Editing a minibinder against a HipA-like protein

A phenylalanine on a helix stood at the center of the chosen site on the HipA-like protein from Saprospira grandis, with charged side chains and loops around it. The starting binder was a 69-residue, three-helix minibinder. Every structure and outcome here was computed by a predictive model, and none was measured at the bench.

Target sequence: MRKATVLFKGEEAADIWQEKDGSFGFRYRDAWFADPLRPSIIFRMPKSQQEYRSEHLFAYFFSILPEGGFRKRLCRDLKIDEDDDFGLLLRLAVEDATGAITLKDVEDV

Starting binder: QVYDEDLVDDFSSEEFRQFLRLYQQFFAEFIRENPDELGGDEGSQRAFYRRARREAFNRAMARYLELLQ

Backbone model:
Amino acid sequence: MRKATVLFKGEEAADIWQEKDGSFGFRYRDAWFADPLRPSIIFRMPKSQQEYRSEHLFAYFFSILPEGGFRKRLCRDLKIDEDDDFGLLLRLAVEDATGAITLKDVEDV
Amino acid sequence: QVYDEDLVDDFSSEEFRQFLRLYQQFFAEFIRENPDELGGDEGSQRAFYRRARREAFNRAMARYLELLQ
Repeated sequence: MRKATVLFKGEEAADIWQEKDGSFGFRYRDAWFADPLRPSIIFRMPKSQQEYRSEHLFAYFFSILPEGGFRKRLCRDLKIDEDDDFGLLLRLAVEDATGAITLKDVEDV
Repeated sequence: QVYDEDLVDDFSSEEFRQFLRLYQQFFAEFIRENPDELGGDEGSQRAFYRRARREAFNRAMARYLELLQ
């Protein structure tokens, strides 16, 4: 299982992970979920539900990944399989280069 | 200006790392310049990020090709 903490403007808001079977999970942290003043950080995954599951990487996170020839070269240089969307996401989003939402504390369990 | 993504195949590993840093800088800059685009529906967000990726690539390539002169 690969896992990371999802930050919103530097604050811990959620966890995102990939199961051993390749499926994905996203879960708002209890404190963030319970606080009505904390926003839903992703439009299609609002706080009306604390946990989301999907067979595929959630659309928001997939949308920020490179495609095409740039992706091919990037994956080759980083030694990440081109089909490994989550691996690429973890590599790119750990740095504070994607705006309000970033990832940290990447774990491979 | 629009650049072919395959131009990165001509870069050495070091050149590609330099290009990648420029790409990430321009991508982050584009996101910060357009904060209102982050609140739309899924289709709007996908379109916005597609524009961000394309713009960041083109700006990074333009800047990097200038540095090679």

That phenylalanine, target F70, was surrounded by binder E5, F16, F19, Y23 and F57. Each mutant was built on, and compared with, the best design so far, called the template. Edits always refer to binder residues.

Mutant 1. S12D, F27S and R46L were predicted to impair binding severely. In the template, the backbone of loop residue S12 hydrogen-bonded to target R73, F27 in helix 2 rested on target I64 and T98, and R46 grazed target A59 and S63. The mutant could not be placed reliably. Losing the large nonpolar ring at 27 was one plausible cause. The template stayed.

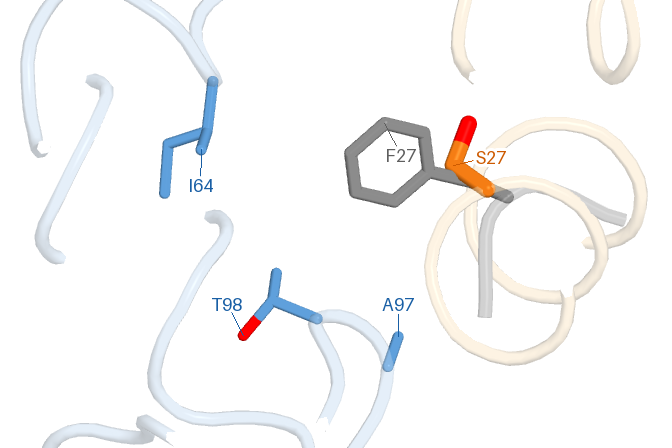
F27S near target I64, A97 and T98, overlaid on the earlier design's pose, with the old side chain gray, the new one orange and target residues blue. Only one of the repeated predictions is pictured each time, with dashes for its possible hydrogen bonds; the text follows the consensus of the predictions, so the two can differ.

Mutant 2. With F16Y, F27Y and D41M, the binder was predicted to hold the target far more loosely. F16 in helix 2 had nestled among target F70, R73, L74 and D77, while loop residue D41 only brushed target F43. No dependable pose emerged. Both tyrosines added hydroxyls to packed rings, perhaps where there was no room, and the edits were dropped.

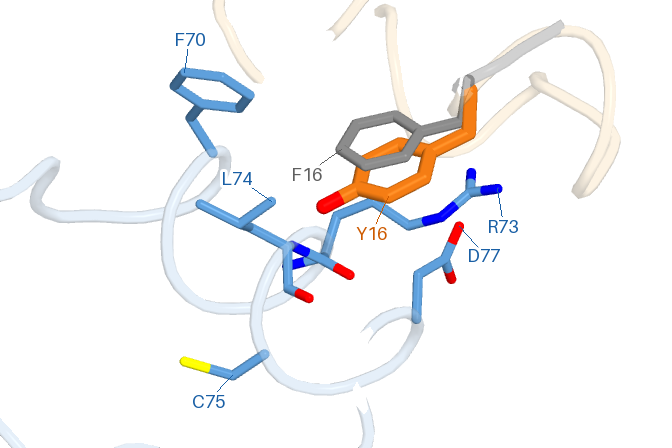
F16Y, overlaid on the earlier design's pose, with target F70, R73, L74, C75 and D77.

Mutant 3. The short version for E5I and R53H: much worse predicted binding. E5 in helix 1 had hydrogen-bonded to the backbone of target G69. R53 in helix 3 had bonded to the backbone of target S63 and L65 and formed a salt bridge with target E67. The mutant's position was uncertain. Isoleucine's side chain cannot hydrogen-bond, and histidine is shorter than arginine and mostly neutral, so either could have cost an anchor. Neither was kept.

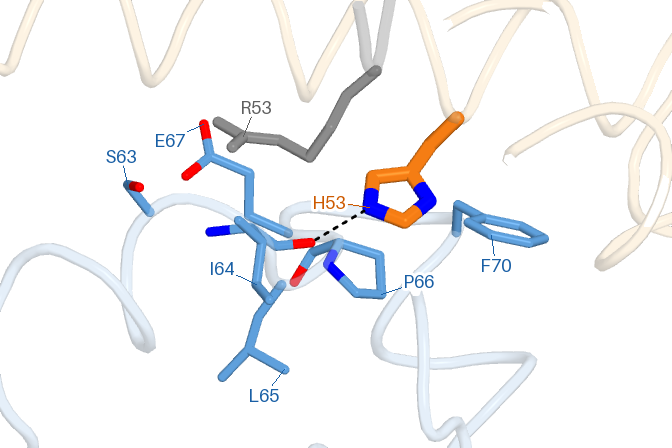
R53H beside target residues S63 through E67, and F70.

Mutant 4. F11L and R46G made no real difference to predicted binding. Loop position 11 bonded to target R73 through its backbone, which leucine did just as phenylalanine had. Glycine at 46 gave up only glancing contacts, and binder E5 gained packing on target G69. The template was retained.

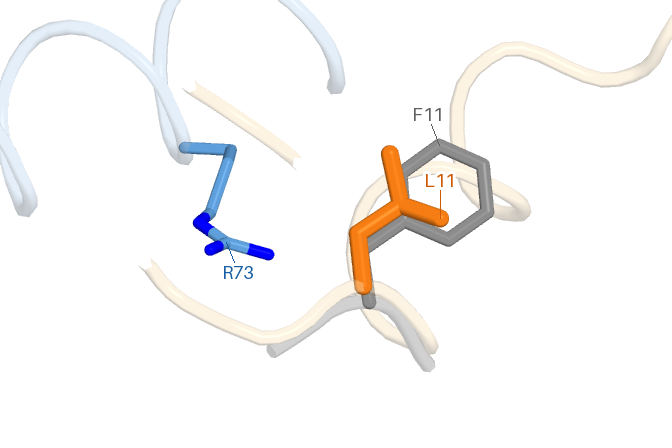
F11L next to target R73.

Mutant 5. Carrying F11L, Q18L and R63L, the binder was predicted to grip the target more tightly. L11 preserved the backbone bond to target R73, and binder positions 18 and 63 had no lasting target contact before or after. The contacts left the gain unexplained, though leucine might have steadied helices 2 and 3. All three edits entered the template.

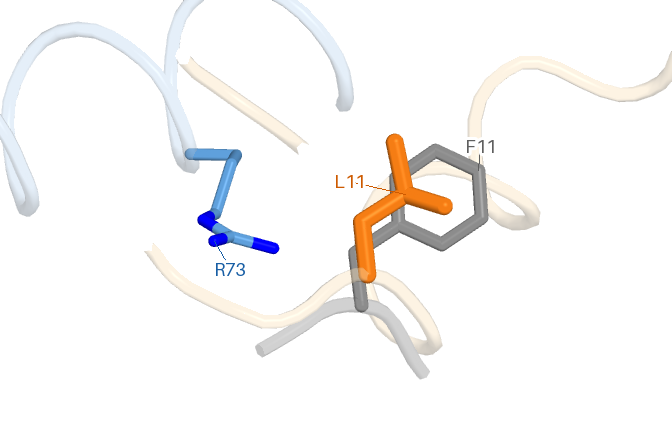
F11L and the neighboring target R73.

Mutant 6. For Y49F, the computed verdict was better binding. Both rings, projecting from helix 3, packed against target Y60, S63 and I64, and binder E42 picked up packing on target A59. The lone edit removed only a hydroxyl, suggesting that this largely nonpolar patch preferred a ring with no polar group to satisfy. F49 was carried forward.

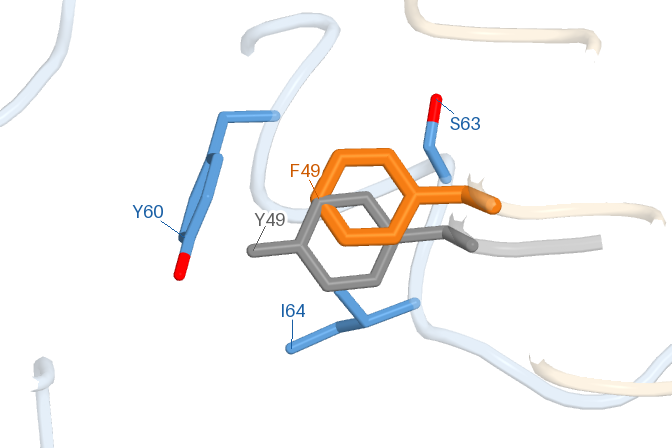
Y49F against target Y60, S63 and I64.

Mutant 7. E5K and R53F were expected to weaken binding greatly. K5 lost the glutamate's backbone bond to target G69 and brought a positive charge near target K72. F53 lay against target P66, E67 and F70 but lacked the arginine's hydrogen bonds and salt bridge. The new packing apparently could not make up for the polar losses, and both edits were discarded.

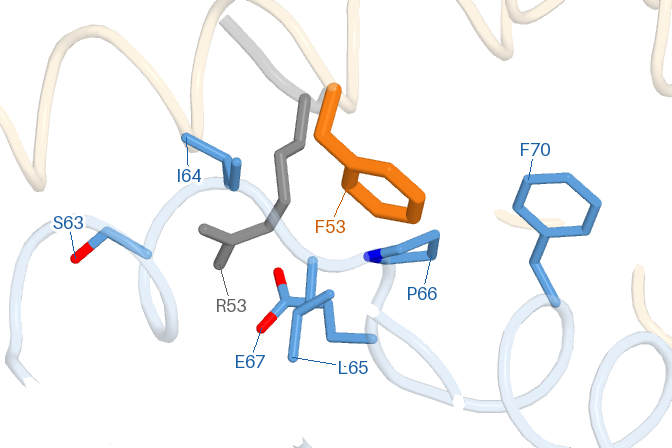
R53F with target residues S63 through E67, and F70.

Mutant 8. F16Y on its own was predicted to loosen the hold on the target drastically. Phenylalanine had fitted among target F70, R73, L74 and D77, whereas tyrosine gave no trustworthy pose. The pocket seemed unable to accept even a hydroxyl, which might have been enough to explain mutant 2. F16 remained.

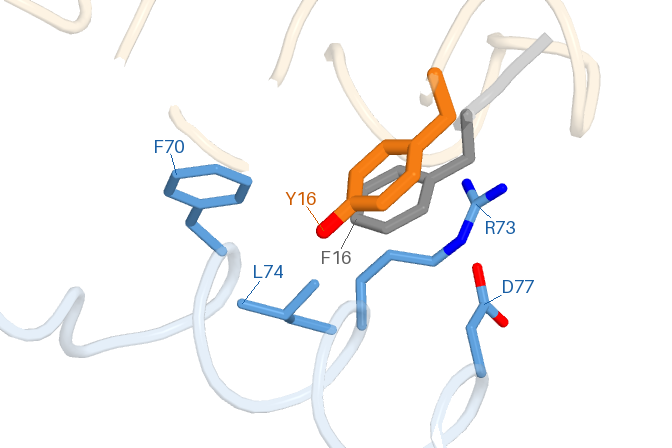
F16Y among target F70, R73, L74 and D77.

Mutant 9. F19M and L20Y, in short, made modelled binding much worse. In helix 2, M19 still touched target F70, and Y20 extended the leucine's contact with target L74 to F70 and L92. However, binder E5 and V8 lost packing on target F70 and R73 respectively, although V8 met target G69, and binder Q24 lost its backbone bond to target L92. The bulkier tyrosine may have nudged the binder out of place. The template stood.

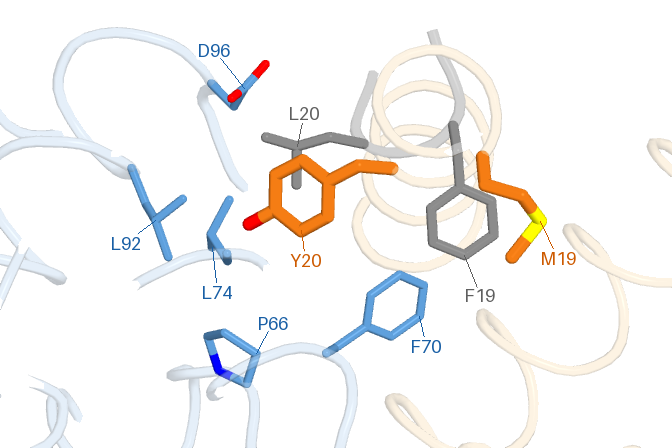
L20Y and F19M with target P66, F70, L74, L92 and D96.

Mutant 10. Q24F, E42Q and F57V did major harm to predicted binding. F24 traded a hydrogen bond to the backbone of target L92 for packing. In helix 3, Q42 left target A59 and only skimmed target R44, while the small V57 scarcely reached target F70. Binder E5 also lost packing on that ring. Any of these losses could have mattered, and no edit was kept.

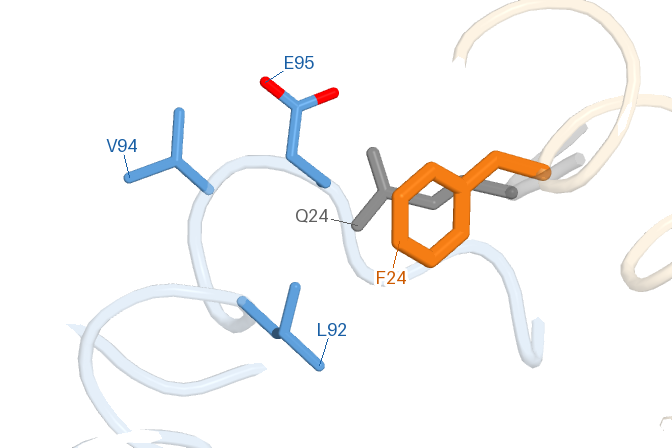
Q24F near target L92, V94 and E95.

Mutant 11. With L11Y, the binder was expected to bind the target much more loosely. The backbone bond to target R73 survived, so the contacts offered no explanation. Since phenylalanine had been tolerated here, the hydroxyl was a likelier cause than the ring. L11 stayed.

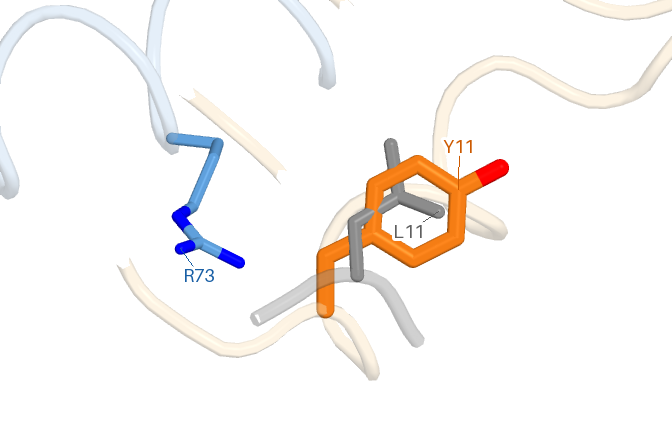
L11Y beside target R73.

Mutant 12. The computed outlook for D9N and Q45E was better binding. N9 in helix 1 surrendered a salt bridge with target R76 and only grazed target R73. In helix 3, position 45 went from brushing target F43 to packing on target Y60. That firmer contact may have helped, though the edits were not separated. This mutant became the template.

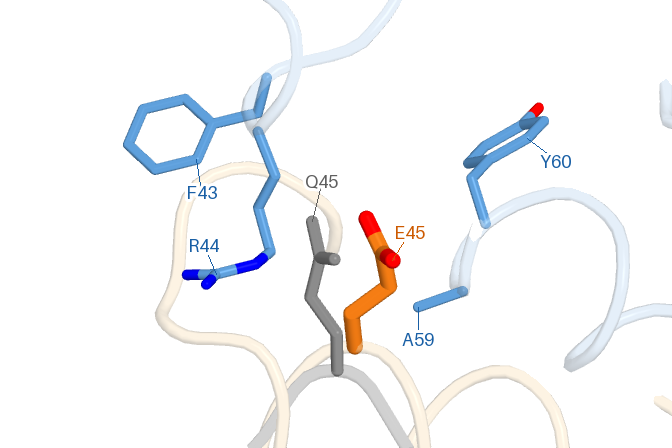
Q45E with target F43, R44, A59 and Y60.

Mutant 13. I31T, F49M and F57K were predicted to impair binding. I31 in helix 2 had packed on target T98, which threonine hardly reached. M49 kept target Y60 and S63 but lost I64, while K57 still lay on target F70. Binder N9 gained a backbone bond to target R73, but binder E5 lost its hold on target G69 and F70, and V8 its packing on R73. Thinner nonpolar packing was a plausible cause, and the edits were set aside.

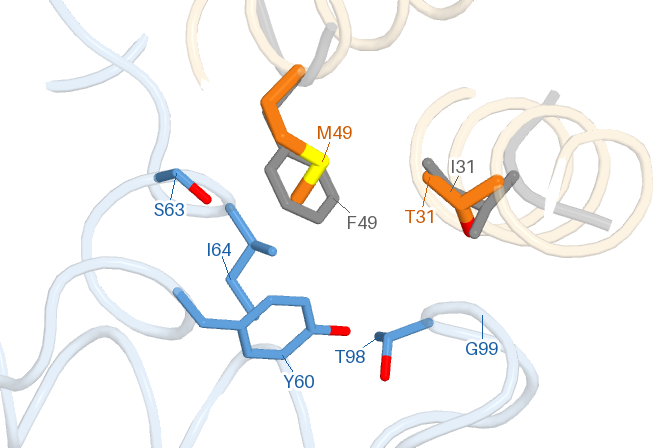
F49M and I31T with target Y60, S63, I64, T98 and G99.

Mutant 14. With N9D, F30Y and Y64L, the binder was predicted to bind about as well as the template. D9 restored the salt bridge with target R76, binder positions 30 and 64 stayed clear of the target, and binder E5 lost packing on target F70. The bridge brought no evident net gain, so the template was unchanged.

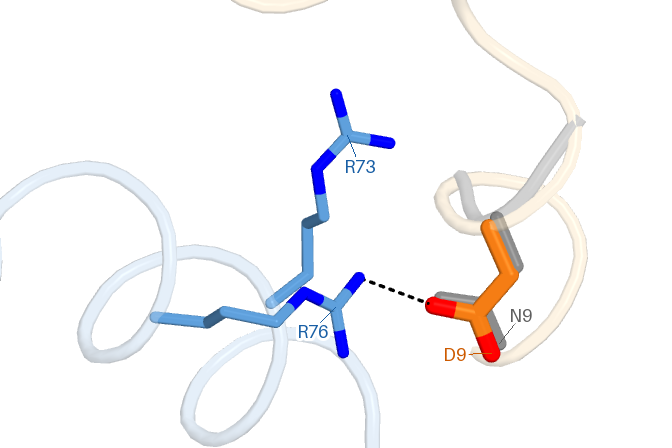
N9D near target R73 and R76.

Mutant 15. The short version for L11M, F19M and Y23F: far worse predicted binding. M11 kept the backbone bond to target R73, and F23 packed on target F70 as tyrosine had, but M19 nearly lost that ring. Binder L20 reached target L92, while binder E5 let go of target G69 and F70, and binder E42 of target A59. Sharing F19M with mutant 9 cast suspicion on that edit without isolating it. None was adopted.

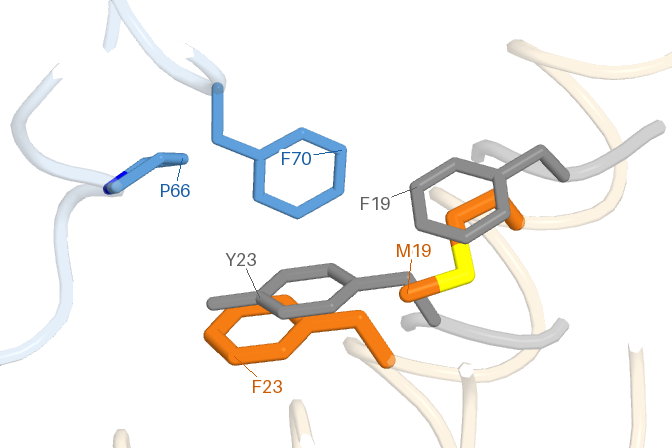
Y23F and F19M with target P66 and F70.

Mutant 16. E5Q and F49Q were predicted to reduce binding sharply. Q5 kept a backbone bond to target F70 but lost the glutamate's packing there and its bond to target G69. Q49 hydrogen-bonded to target S63 but left Y60 and I64, seemingly a poor trade on a nonpolar patch. Binder Q24 and E42 also lost their contacts with target L92 and A59 respectively. The template held.

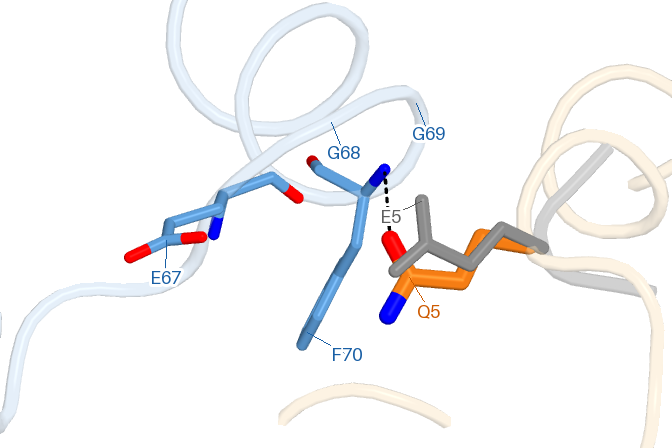
E5Q beside target E67, G68, G69 and F70.

Mutant 17. N9D and I31V were predicted to leave binding about where it was. D9 again paired with target R76, while the shorter V31 slipped off target T98 and brushed G99. The effects may have been small or may have canceled. With mutant 14, this hinted that mutant 12 owed more to Q45E than to D9N. Neither edit was retained.

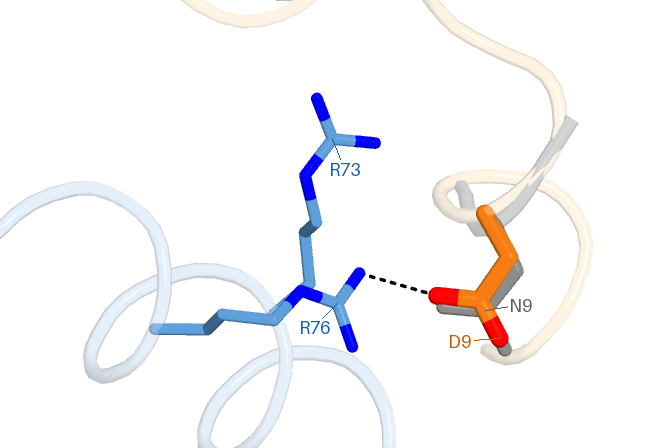
N9D with target R73 and R76.

The best design overall was mutant 12, carrying D9N, F11L, Q18L, Q45E, Y49F and R63L. It had a confidently modelled interface and was predicted to bind far better than the starting binder.

Final binder: QVYDEDLVNDLSSEEFRLFLRLYQQFFAEFIRENPDELGGDEGSERAFFRRARREAFNRAMALYLELLQ

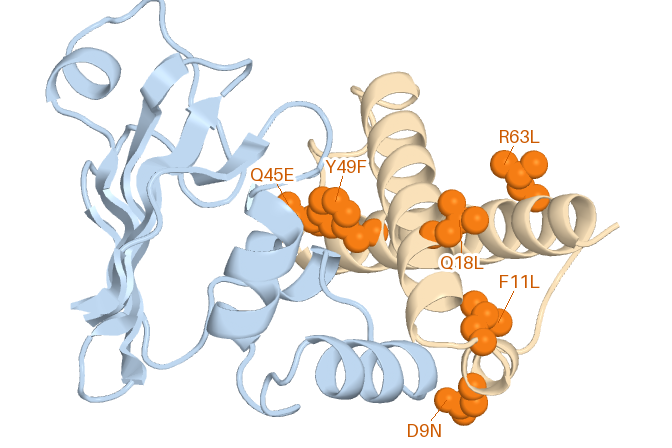
The final complex, with the target pale blue, the binder pale orange and side chains that differ from the start as orange spheres.

The predictions favored a nonpolar cradle around target F70, built from binder F16, F19, Y23 and F57, with L20 on neighboring target L74. They favored F49 on target Y60, S63 and I64, with F27 and I31 toward target T98. Single edits gave the clearest advice: avoid tyrosine at 11, 16 and 49, where the designs with leucine at 11 and phenylalanine at the other two fared better.

On evidence from combined edits, the predictions also favored keeping the polar anchors: binder E5 against the backbone of target G69 and F70, R53 against target E67 and the nearby backbone, Q24 against target L92, and E42 and E45 near target R44 and Y60. The best design also offered target R73 backbone bonds from binder V8, L11 and S12, whereas a salt bridge to target R76 appeared optional. Positive charge near target K72, extra bulk at binder position 20, and smaller or more polar replacements for the packed rings all accompanied weaker predicted binding.